# Designing a minibinder for a YCII-related domain

The target is a YCII-related domain-containing protein from a Chloroflexota bacterium.

Target sequence: MVRQRSGSSRSTNVFVDPGCRLSSVPWDSKERQTRRTTVRYMLTFYAIENEWMALPQSEREAGIADIGQWFAEHGRAGKIVEGHRLGRGTKTVRLGRVRKKDLAMVSDGPFIEAKESVGSYAVVEVKDEDEAIAIAKRWPAGGAVEVRPVAD

Starting binder: MSKKERKKILRNFEFFVQFMPDEFEEGAKQLAKAIKKGDKKEIFKILKKLPKSQQKAFWAFLKEFL

Predicted structure:
Amino acid sequence: MVRQRSGSSRSTNVFVDPGCRLSSVPWDSKERQTRRTTVRYMLTFYAIENEWMALPQSEREAGIADIGQWFAEHGRAGKIVEGHRLGRGTKTVRLGRVRKKDLAMVSDGPFIEAKESVGSYAVVEVKDEDEAIAIAKRWPAGGAVEVRPVAD
Amino acid sequence: MSKKERKKILRNFEFFVQFMPDEFEEGAKQLAKAIKKGDKKEIFKILKKLPKSQQKAFWAFLKEFL
């Protein structure tokens, strides 16, 4: 039962037989009310620790206002589903092999070491990947934004 | 403002507040309460009482809804 694949929403809705398909309404039933024309993406905001606090006060204040406008604009448009700033102190739990009941191991730090770390995330609901990227490009706090589809 | 709209505004405001310096926390709490009630008059009253730097930051968010 394939409702809608993550990724490009454009291609799945433009099939070669466009003219007469009222009978293609899904089966049959309960899914009509749950059909979505949107997809969700997780935006993961990476930053180099403390760059924000290193800014002069006037630049921090301007940056806070810019973040406020980002949330106001996209939140007003109904695009933001959720988000949180994340704390420090990441730990990794390694579970071993799939279905092998290996002993779990806990270590400090993220699974993959990098100069940048995840500082926050948001989930957005958008029409397609291009819209998710456009929203991410407007993030004003610098660093990088990873744009990843939420599987439905 | 509808009840659904106020909930969305409040959720996004609370996410935004997480990026603010600690000195903004009291103003943010007061504004969140007024947003939850949909009380525009109280929102403006609170804004007027805050330091001007805080007014600028909060207004950048709020102007899209008021």
């Amino acid at each position: 039962m394939v409702r809608q694949r993550s990724g490009s929403s454009r291609s799945t809705n433009v099939f070669v037989d466009p003219g007469c398909r009222l009978s293609s309404v899904p089966w049959d039933s309960k899914e009509r009310q749950t059909r979505r024309t949107t997809v969700r993406y997780m935006l993961t905001f990476y930053a180099i620790e403390n760059e924000w606090m290193a800014l002069p006060q006037s630049e921090r204040e301007a940056g806070i206002a810019d973040i406020g406008q980002w949330f106001a604009e996209h939140g007003r448009a109904g695009k933001i589903v959720e988000g949180h700033r994340l704390g420090r102190g990441t730990k990794t739990v390694r579970l071993g092999r799939v279905r092998k009941k290996d002993l779990a191991m806990v270590s400090d730090g993220p699974f993959i070491e990098a100069k940048e770390s995840v500082g926050s995330y948001a989930v957005v609901e958008v029409k397609d990947e291009d819209e998710a990227i456009a929203i991410a490009k407007r993030w004003p706090a610098g660093g990088a934004v990873e744009v990843r589809p939420v599987a439905d | 403002m509808s009840k659904k709209e106020r909930k969305k505004i409040l959720r996004n405001f609370e996410f935004f507040v997480q990026f603010m310096p600690d000195e903004f926390e009291e103003g943010a709490k007061q504004l969140a309460k007024a947003i939850k009630k949909g009380d525009k008059k109280e929102i403006f009253k609170i804004l007027k009482k805050l330091p001007k730097s805080q007014q600028k930051a909060f207004w950048a968010f709020l102007k899209e809804f008021l």

Every structure and binding outcome here is predicted by computation, not measured.

## The binder's helix 4 and the target's strands

Where does Glu64Phe belong: stronger predicted binder, weaker, or no change?

Prediction: Stronger. In the binder's helix 4, Glu64 rests on target Ala72 and hydrogen-bonds through its backbone to target Arg76. Phenylalanine loses that bond in this model but adds target Gln69, probably covering the helical surface better. The replacement enters the working design, the best so far.

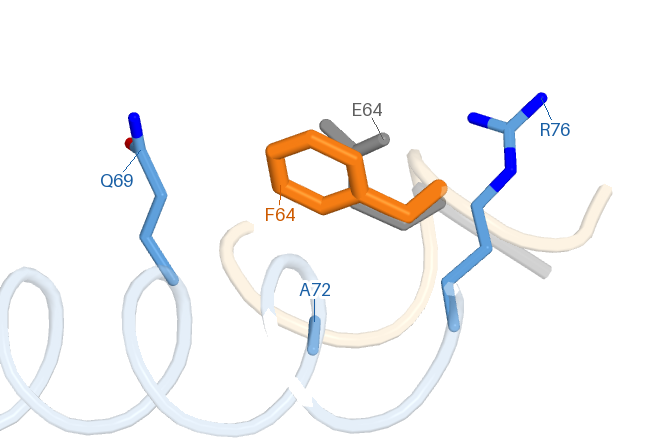
Glu64Phe near target Gln69, Ala72 and Arg76, with the old side chain gray, the new one orange and target residues blue. The close-ups each come from a single predicted structure, whose polar contacts are dashed; the text follows the consensus of the predictions, so the two can differ.

Should Ala57Tyr be prioritized when choosing binders to make?

Prediction: No, expected binding falls. Binder Ala57, in helix 4, only grazes target Ile64 and Ala65. The tyrosine candidate cannot be placed reliably, perhaps because the ring lacks room. Alanine stays.

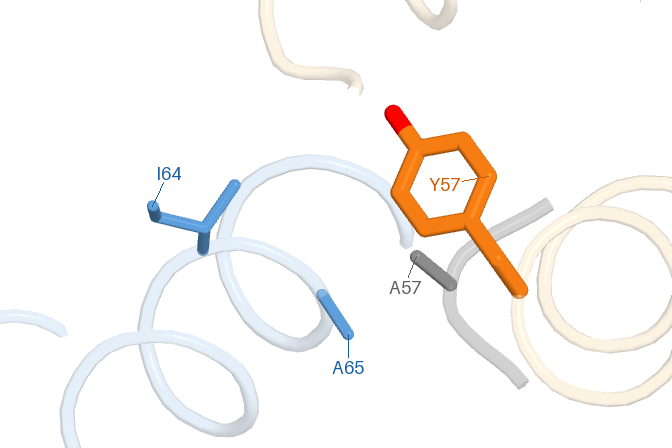
Ala57Tyr near target Ile64 and Ala65.

Is the binder predicted to bind better with Gln18Ser?

Prediction: Yes, far better. In the binder's helix 1, Gln18 hydrogen-bonds to His84 on a target strand, whereas serine bonds to the backbone of target Arg85. A short, less flexible side chain may suit this close approach, though the exchange hardly explains so large a gain. Ser18 is kept.

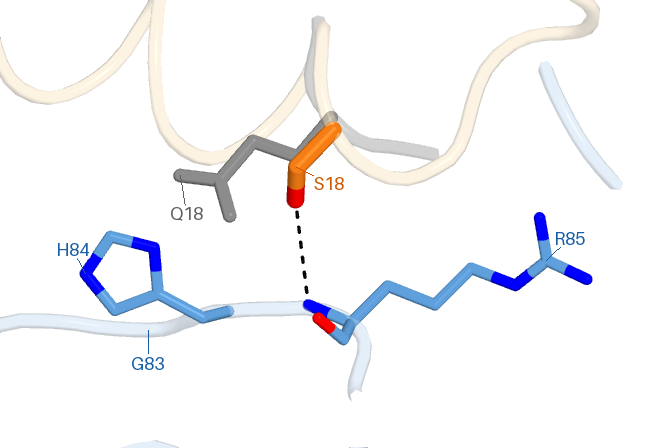
Gln18Ser near target Gly83, His84 and Arg85.

Which describes the modelled Ala60Asn candidate: stronger than the working design, or weaker?

Prediction: Weaker. Binder Ala60, in helix 4, sits against target Ala65. Asparagine keeps that contact and hydrogen-bonds to the same residue's backbone, but binder Met20 loses target Ile64. The larger, polar group may fit poorly between the helices. Alanine remains.

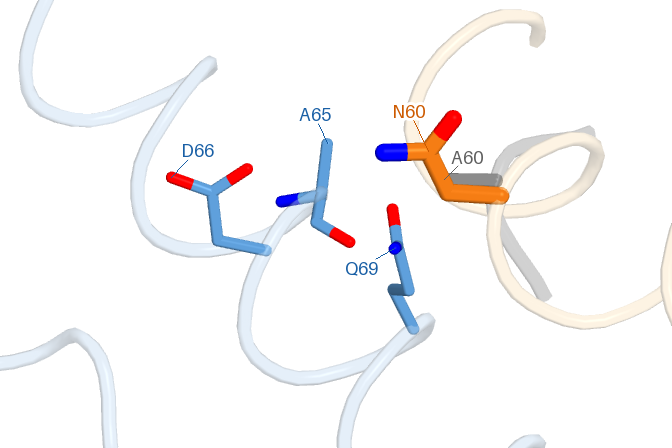
Ala60Asn near target Ala65, Asp66 and Gln69.

## Helix 1 and its neighbors

Up, down or flat: where does Phe16Glu send predicted binding?

Prediction: Far down. Binder Phe16, in helix 1, covers target Ile64, Ile67, Gly68 and Phe71. Glutamate yields no dependable binding arrangement, plausibly because it trades a broad hydrophobic ring for a charge on a nonpolar patch. It is discarded.

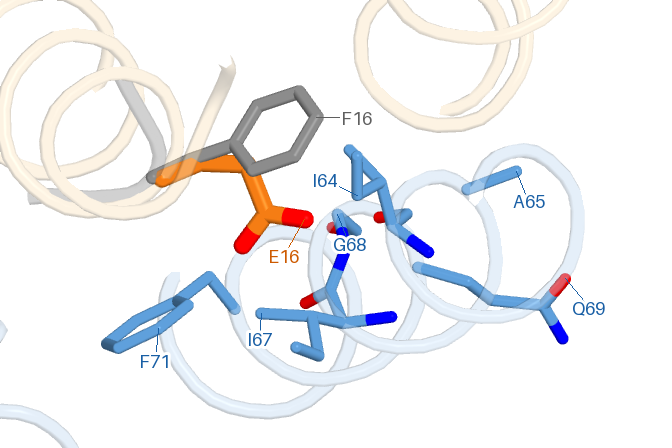
Phe16Glu, laid onto the earlier design's pose, near target Ile64, Ile67, Gly68 and Phe71.

Does Arg11Ala + Phe64Met reduce predicted affinity?

Prediction: Yes, sharply. Binder Arg11, in helix 1, hydrogen-bonds to the backbone of target Val81; alanine makes no lasting contact. In the working design, binder Phe64 spans target Gln69, Ala72 and Glu73, with a backbone bond to Arg76. Methionine retains only Ala72 and that bond. Binder Phe15 also loses target Val81, and binder Phe19 loses target His84. Either replacement could be responsible, and neither is kept.

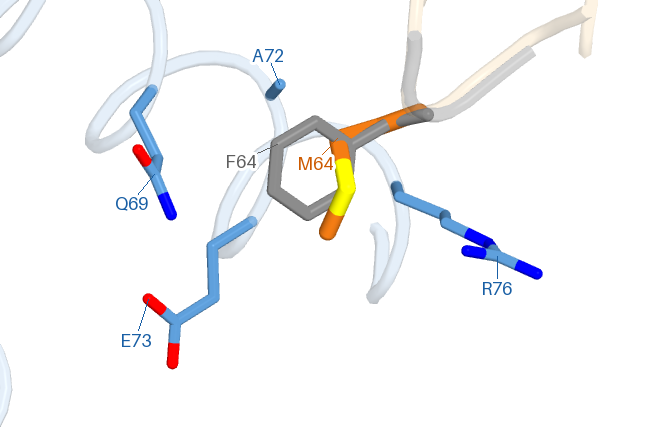
Phe64Met near target Gln69, Ala72, Glu73 and Arg76.

Does Arg11Lys sort as a stronger predicted binder, a weaker one, or no change?

Prediction: Essentially no change. Lysine gives up the bond to target Val81 and merely brushes Ile80 and Val81. That bond therefore seems dispensable, at least while a long, positive side chain remains. The working design retains arginine.

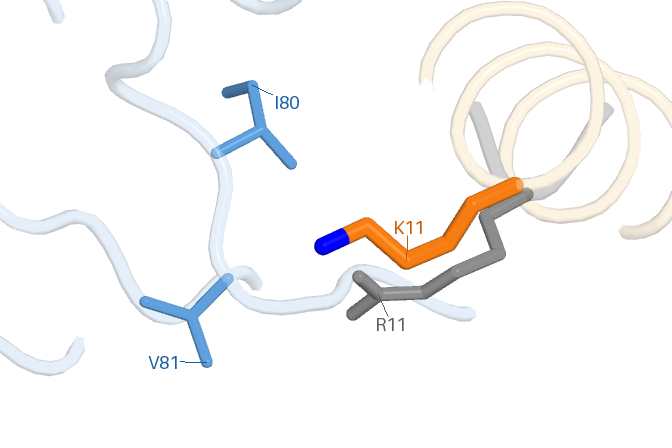
Arg11Lys near target Ile80 and Val81.

Does Asn12Ile + Ser53Ala deserve priority?

Prediction: Yes, expected binding rises. Binder Asn12, in helix 1, skims target Phe71, Gly75 and Ile80; isoleucine settles against Phe71 and Gly75. In helix 4, Ala53 rests on target Glu61, which serine scarcely reached. Binder Phe64 gains packing against target Arg76, while binder Met20 loses target Ile64. Closer nonpolar contact may explain the gain, but credit cannot be divided. Both replacements carry forward.

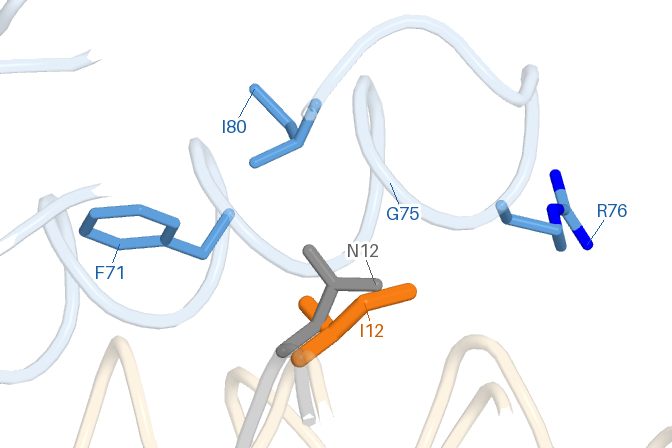
Asn12Ile near target Phe71, Gly75, Arg76 and Ile80.

Does Phe16His improve modelled binding?

Prediction: No, it is far worse. Histidine hydrogen-bonds to the backbone of target Ile64 and Gly68, but packs only against Gly68, giving up phenylalanine's coverage of Ile64, Ile67 and Phe71. A smaller, polar ring apparently cannot replace that hydrophobic surface. Phe16 stays.

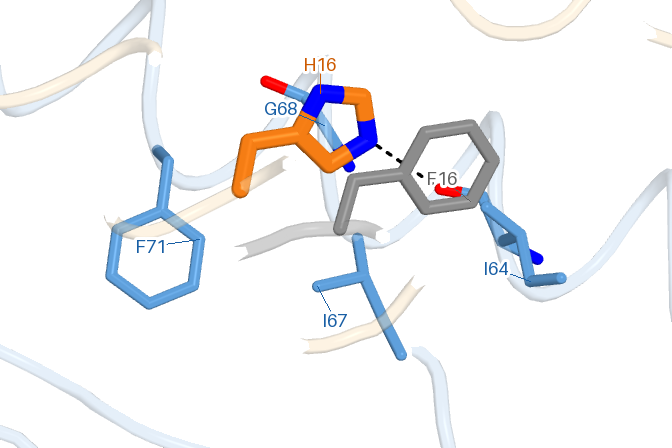
Phe16His near target Ile64, Ile67, Gly68 and Phe71.

Is the Phe19Tyr candidate predicted to be stronger or weaker than the working design?

Prediction: Much weaker. Binder Phe19, in helix 1, nestles among target Ile67, Phe71, His84, Arg85, Ser120 and Trp139. Tyrosine keeps all but His84, hydrogen-bonds to Ser120 and adds a bond from its backbone to Arg85. Binder Met20 regains target Ile64, but binder Arg11 loses its Val81 bond and binder Phe64 its Arg76 packing. The hydroxyl may crowd the pocket and shift the binder. Phenylalanine is retained.

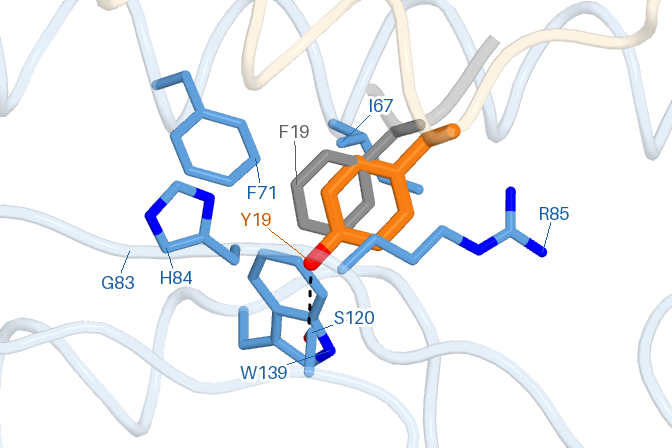
Phe19Tyr near target Ile67, Phe71, His84, Arg85, Ser120 and Trp139.

## Along the target's helix

With Ala60Thr, is predicted binding up, down or flat?

Prediction: Steeply down. Like asparagine, threonine keeps the contact with target Ala65 and bonds to its backbone. Binder Ser18 adds a backbone bond to target Arg85 and binder Met20 regains target Ile64, but binder Phe15 loses target Ile80, Val81 and Glu82. Extra bulk here may tilt helix 1 away from the strand. Threonine is dropped.

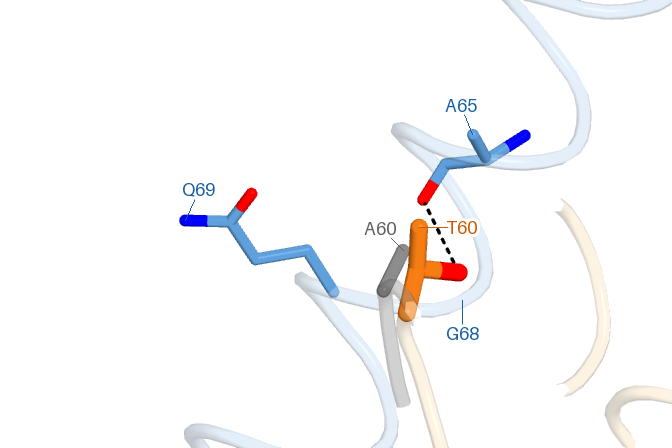
Ala60Thr near target Ala65, Gly68 and Gln69.

Does Ala60Asp lower predicted affinity?

Prediction: Yes, greatly. Where alanine meets target Ala65, aspartate leaves the complex without a trustworthy pose. Together with asparagine and threonine, this suggests a tight site that prefers a small, nonpolar side chain. Ala60 remains.

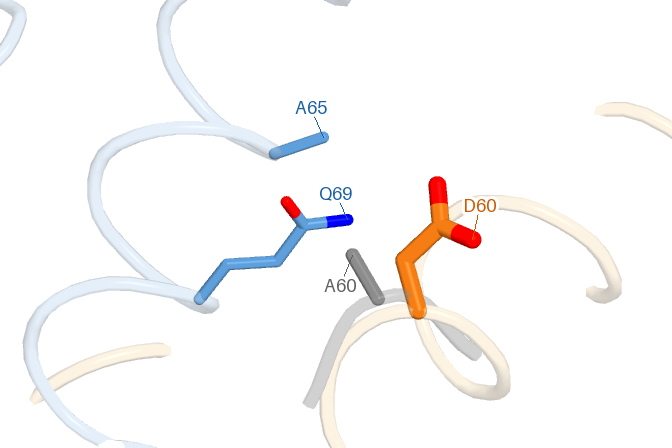
Ala60Asp near target Ala65 and Gln69.

Which bin fits Phe16Ile: stronger predicted binding, weaker, or unchanged?

Prediction: Much weaker. Phenylalanine's contacts with target Ile64, Ile67, Gly68 and Phe71 give way to an uncertain placement. Isoleucine is hydrophobic, so that property alone seems insufficient: a broad, flat ring probably lies better over Gly68, which has no side chain. The working design is unchanged.

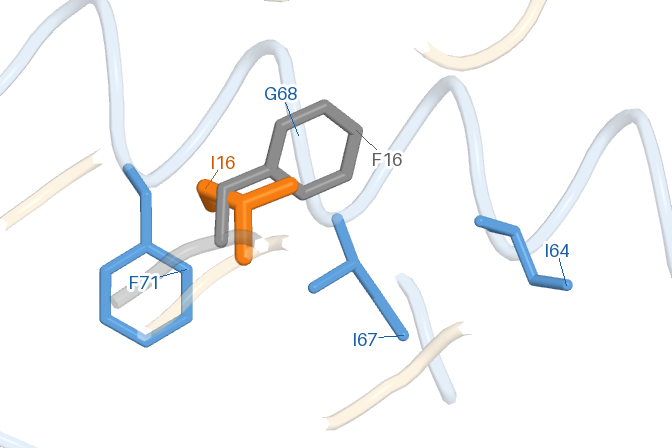
Phe16Ile near target Ile64, Ile67, Gly68 and Phe71.

Should Arg11Glu + Phe61Tyr move up the list of binders to make?

Prediction: No, expected binding falls sharply. Glutamate reverses the charge at binder position 11 and loses the bond to target Val81, with no steady contact replacing it. In helix 4, Tyr61 meets target Gly68, Phe71 and Ala72, just as phenylalanine does. Binder Ser18 loses its bond to target Arg85, and binder Phe64 its packing on target Glu73 and Arg76. The charge, the hydroxyl or both could be responsible; neither replacement is kept.

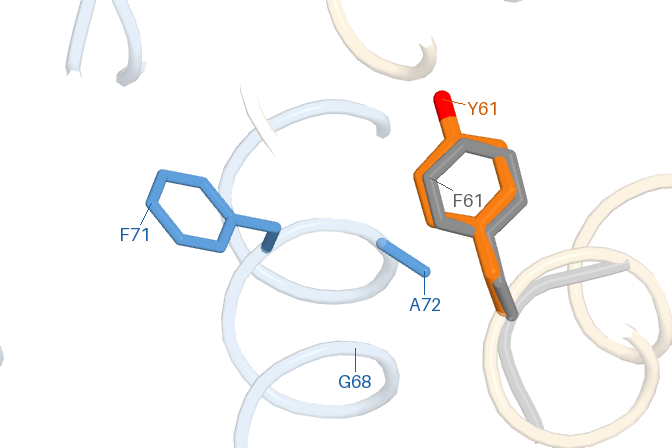
Phe61Tyr near target Gly68, Phe71 and Ala72.

Is modelled binding better with Phe64Tyr?

Prediction: No, about the same. Tyrosine preserves the packing against target Gln69, Ala72, Glu73 and Arg76 and the backbone bond to Arg76, and adds a hydrogen bond to Gln69. Among these polar neighbors, that bond may simply replace one to water. Phe64 stays.

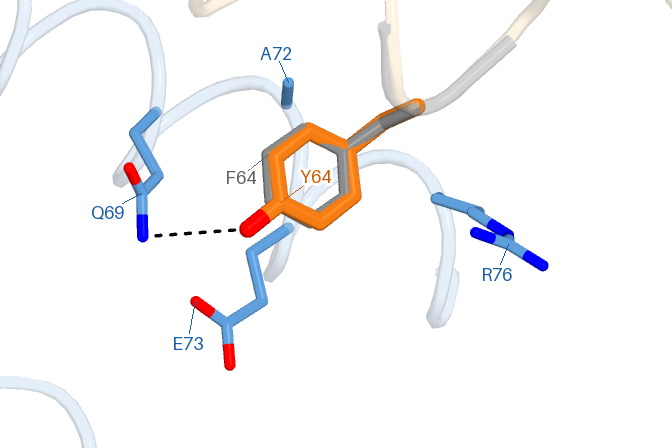
Phe64Tyr near target Gln69, Ala72, Glu73 and Arg76.

Which describes Phe15Met: a stronger predicted binder than the working design, or a weaker one?

Prediction: Stronger. Binder Phe15, in helix 1, touches target Phe71 and the stretch from Ile80 to His84. Methionine keeps Phe71, Ile80, Glu82 and Gly83 but releases Val81 and His84, and binder Phe16 loses target Phe71. The contacts do not explain the gain, though a flexible side chain may fit with less strain. Met15 is kept.

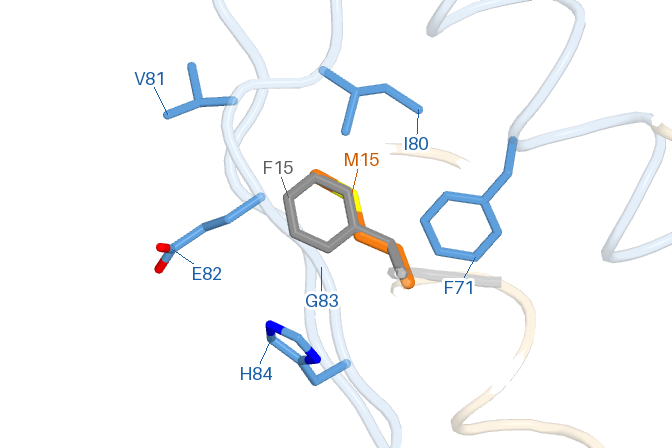
Phe15Met near target Phe71, Ile80, Val81, Glu82, Gly83 and His84.

## The whole interface

The best design carries Asn12Ile + Phe15Met + Gln18Ser + Ser53Ala + Glu64Phe. It is predicted to bind far better than the starting binder, with a confidently modelled interface.

Final binder: MSKKERKKILRIFEMFVSFMPDEFEEGAKQLAKAIKKGDKKEIFKILKKLPKAQQKAFWAFLKFFL

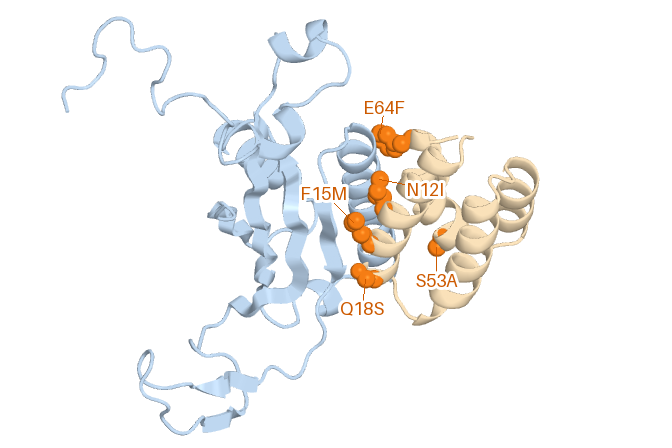
The final complex, with the target pale blue, the binder pale orange and side chains that differ from the start as orange spheres.

The predictions favor a largely hydrophobic face on binder helices 1 and 4. In helix 1, they favor Phe16 over target Ile64, Ile67 and Gly68, Phe19 in the pocket by target Phe71 and Trp139, and flexible Met15 between the target's helix and strand. Short, polar Ser18 suits the backbone of target Arg85, and arginine or lysine serves at binder position 11. Ile12 and Ala53 are supported only as a pair.

In helix 4, the predictions favor alanine at positions 57 and 60, facing target Ala65, and phenylalanine or tyrosine at 64. Binder Phe61 and Phe65 also cover target Ala72, though neither is tested alone.

They disfavor polar or branched replacements for binder Phe16, a hydroxyl on Phe19, a bulky ring at 57 and larger polar residues at 60. Against this target, a new hydrogen bond is not expected to make up for disturbed packing.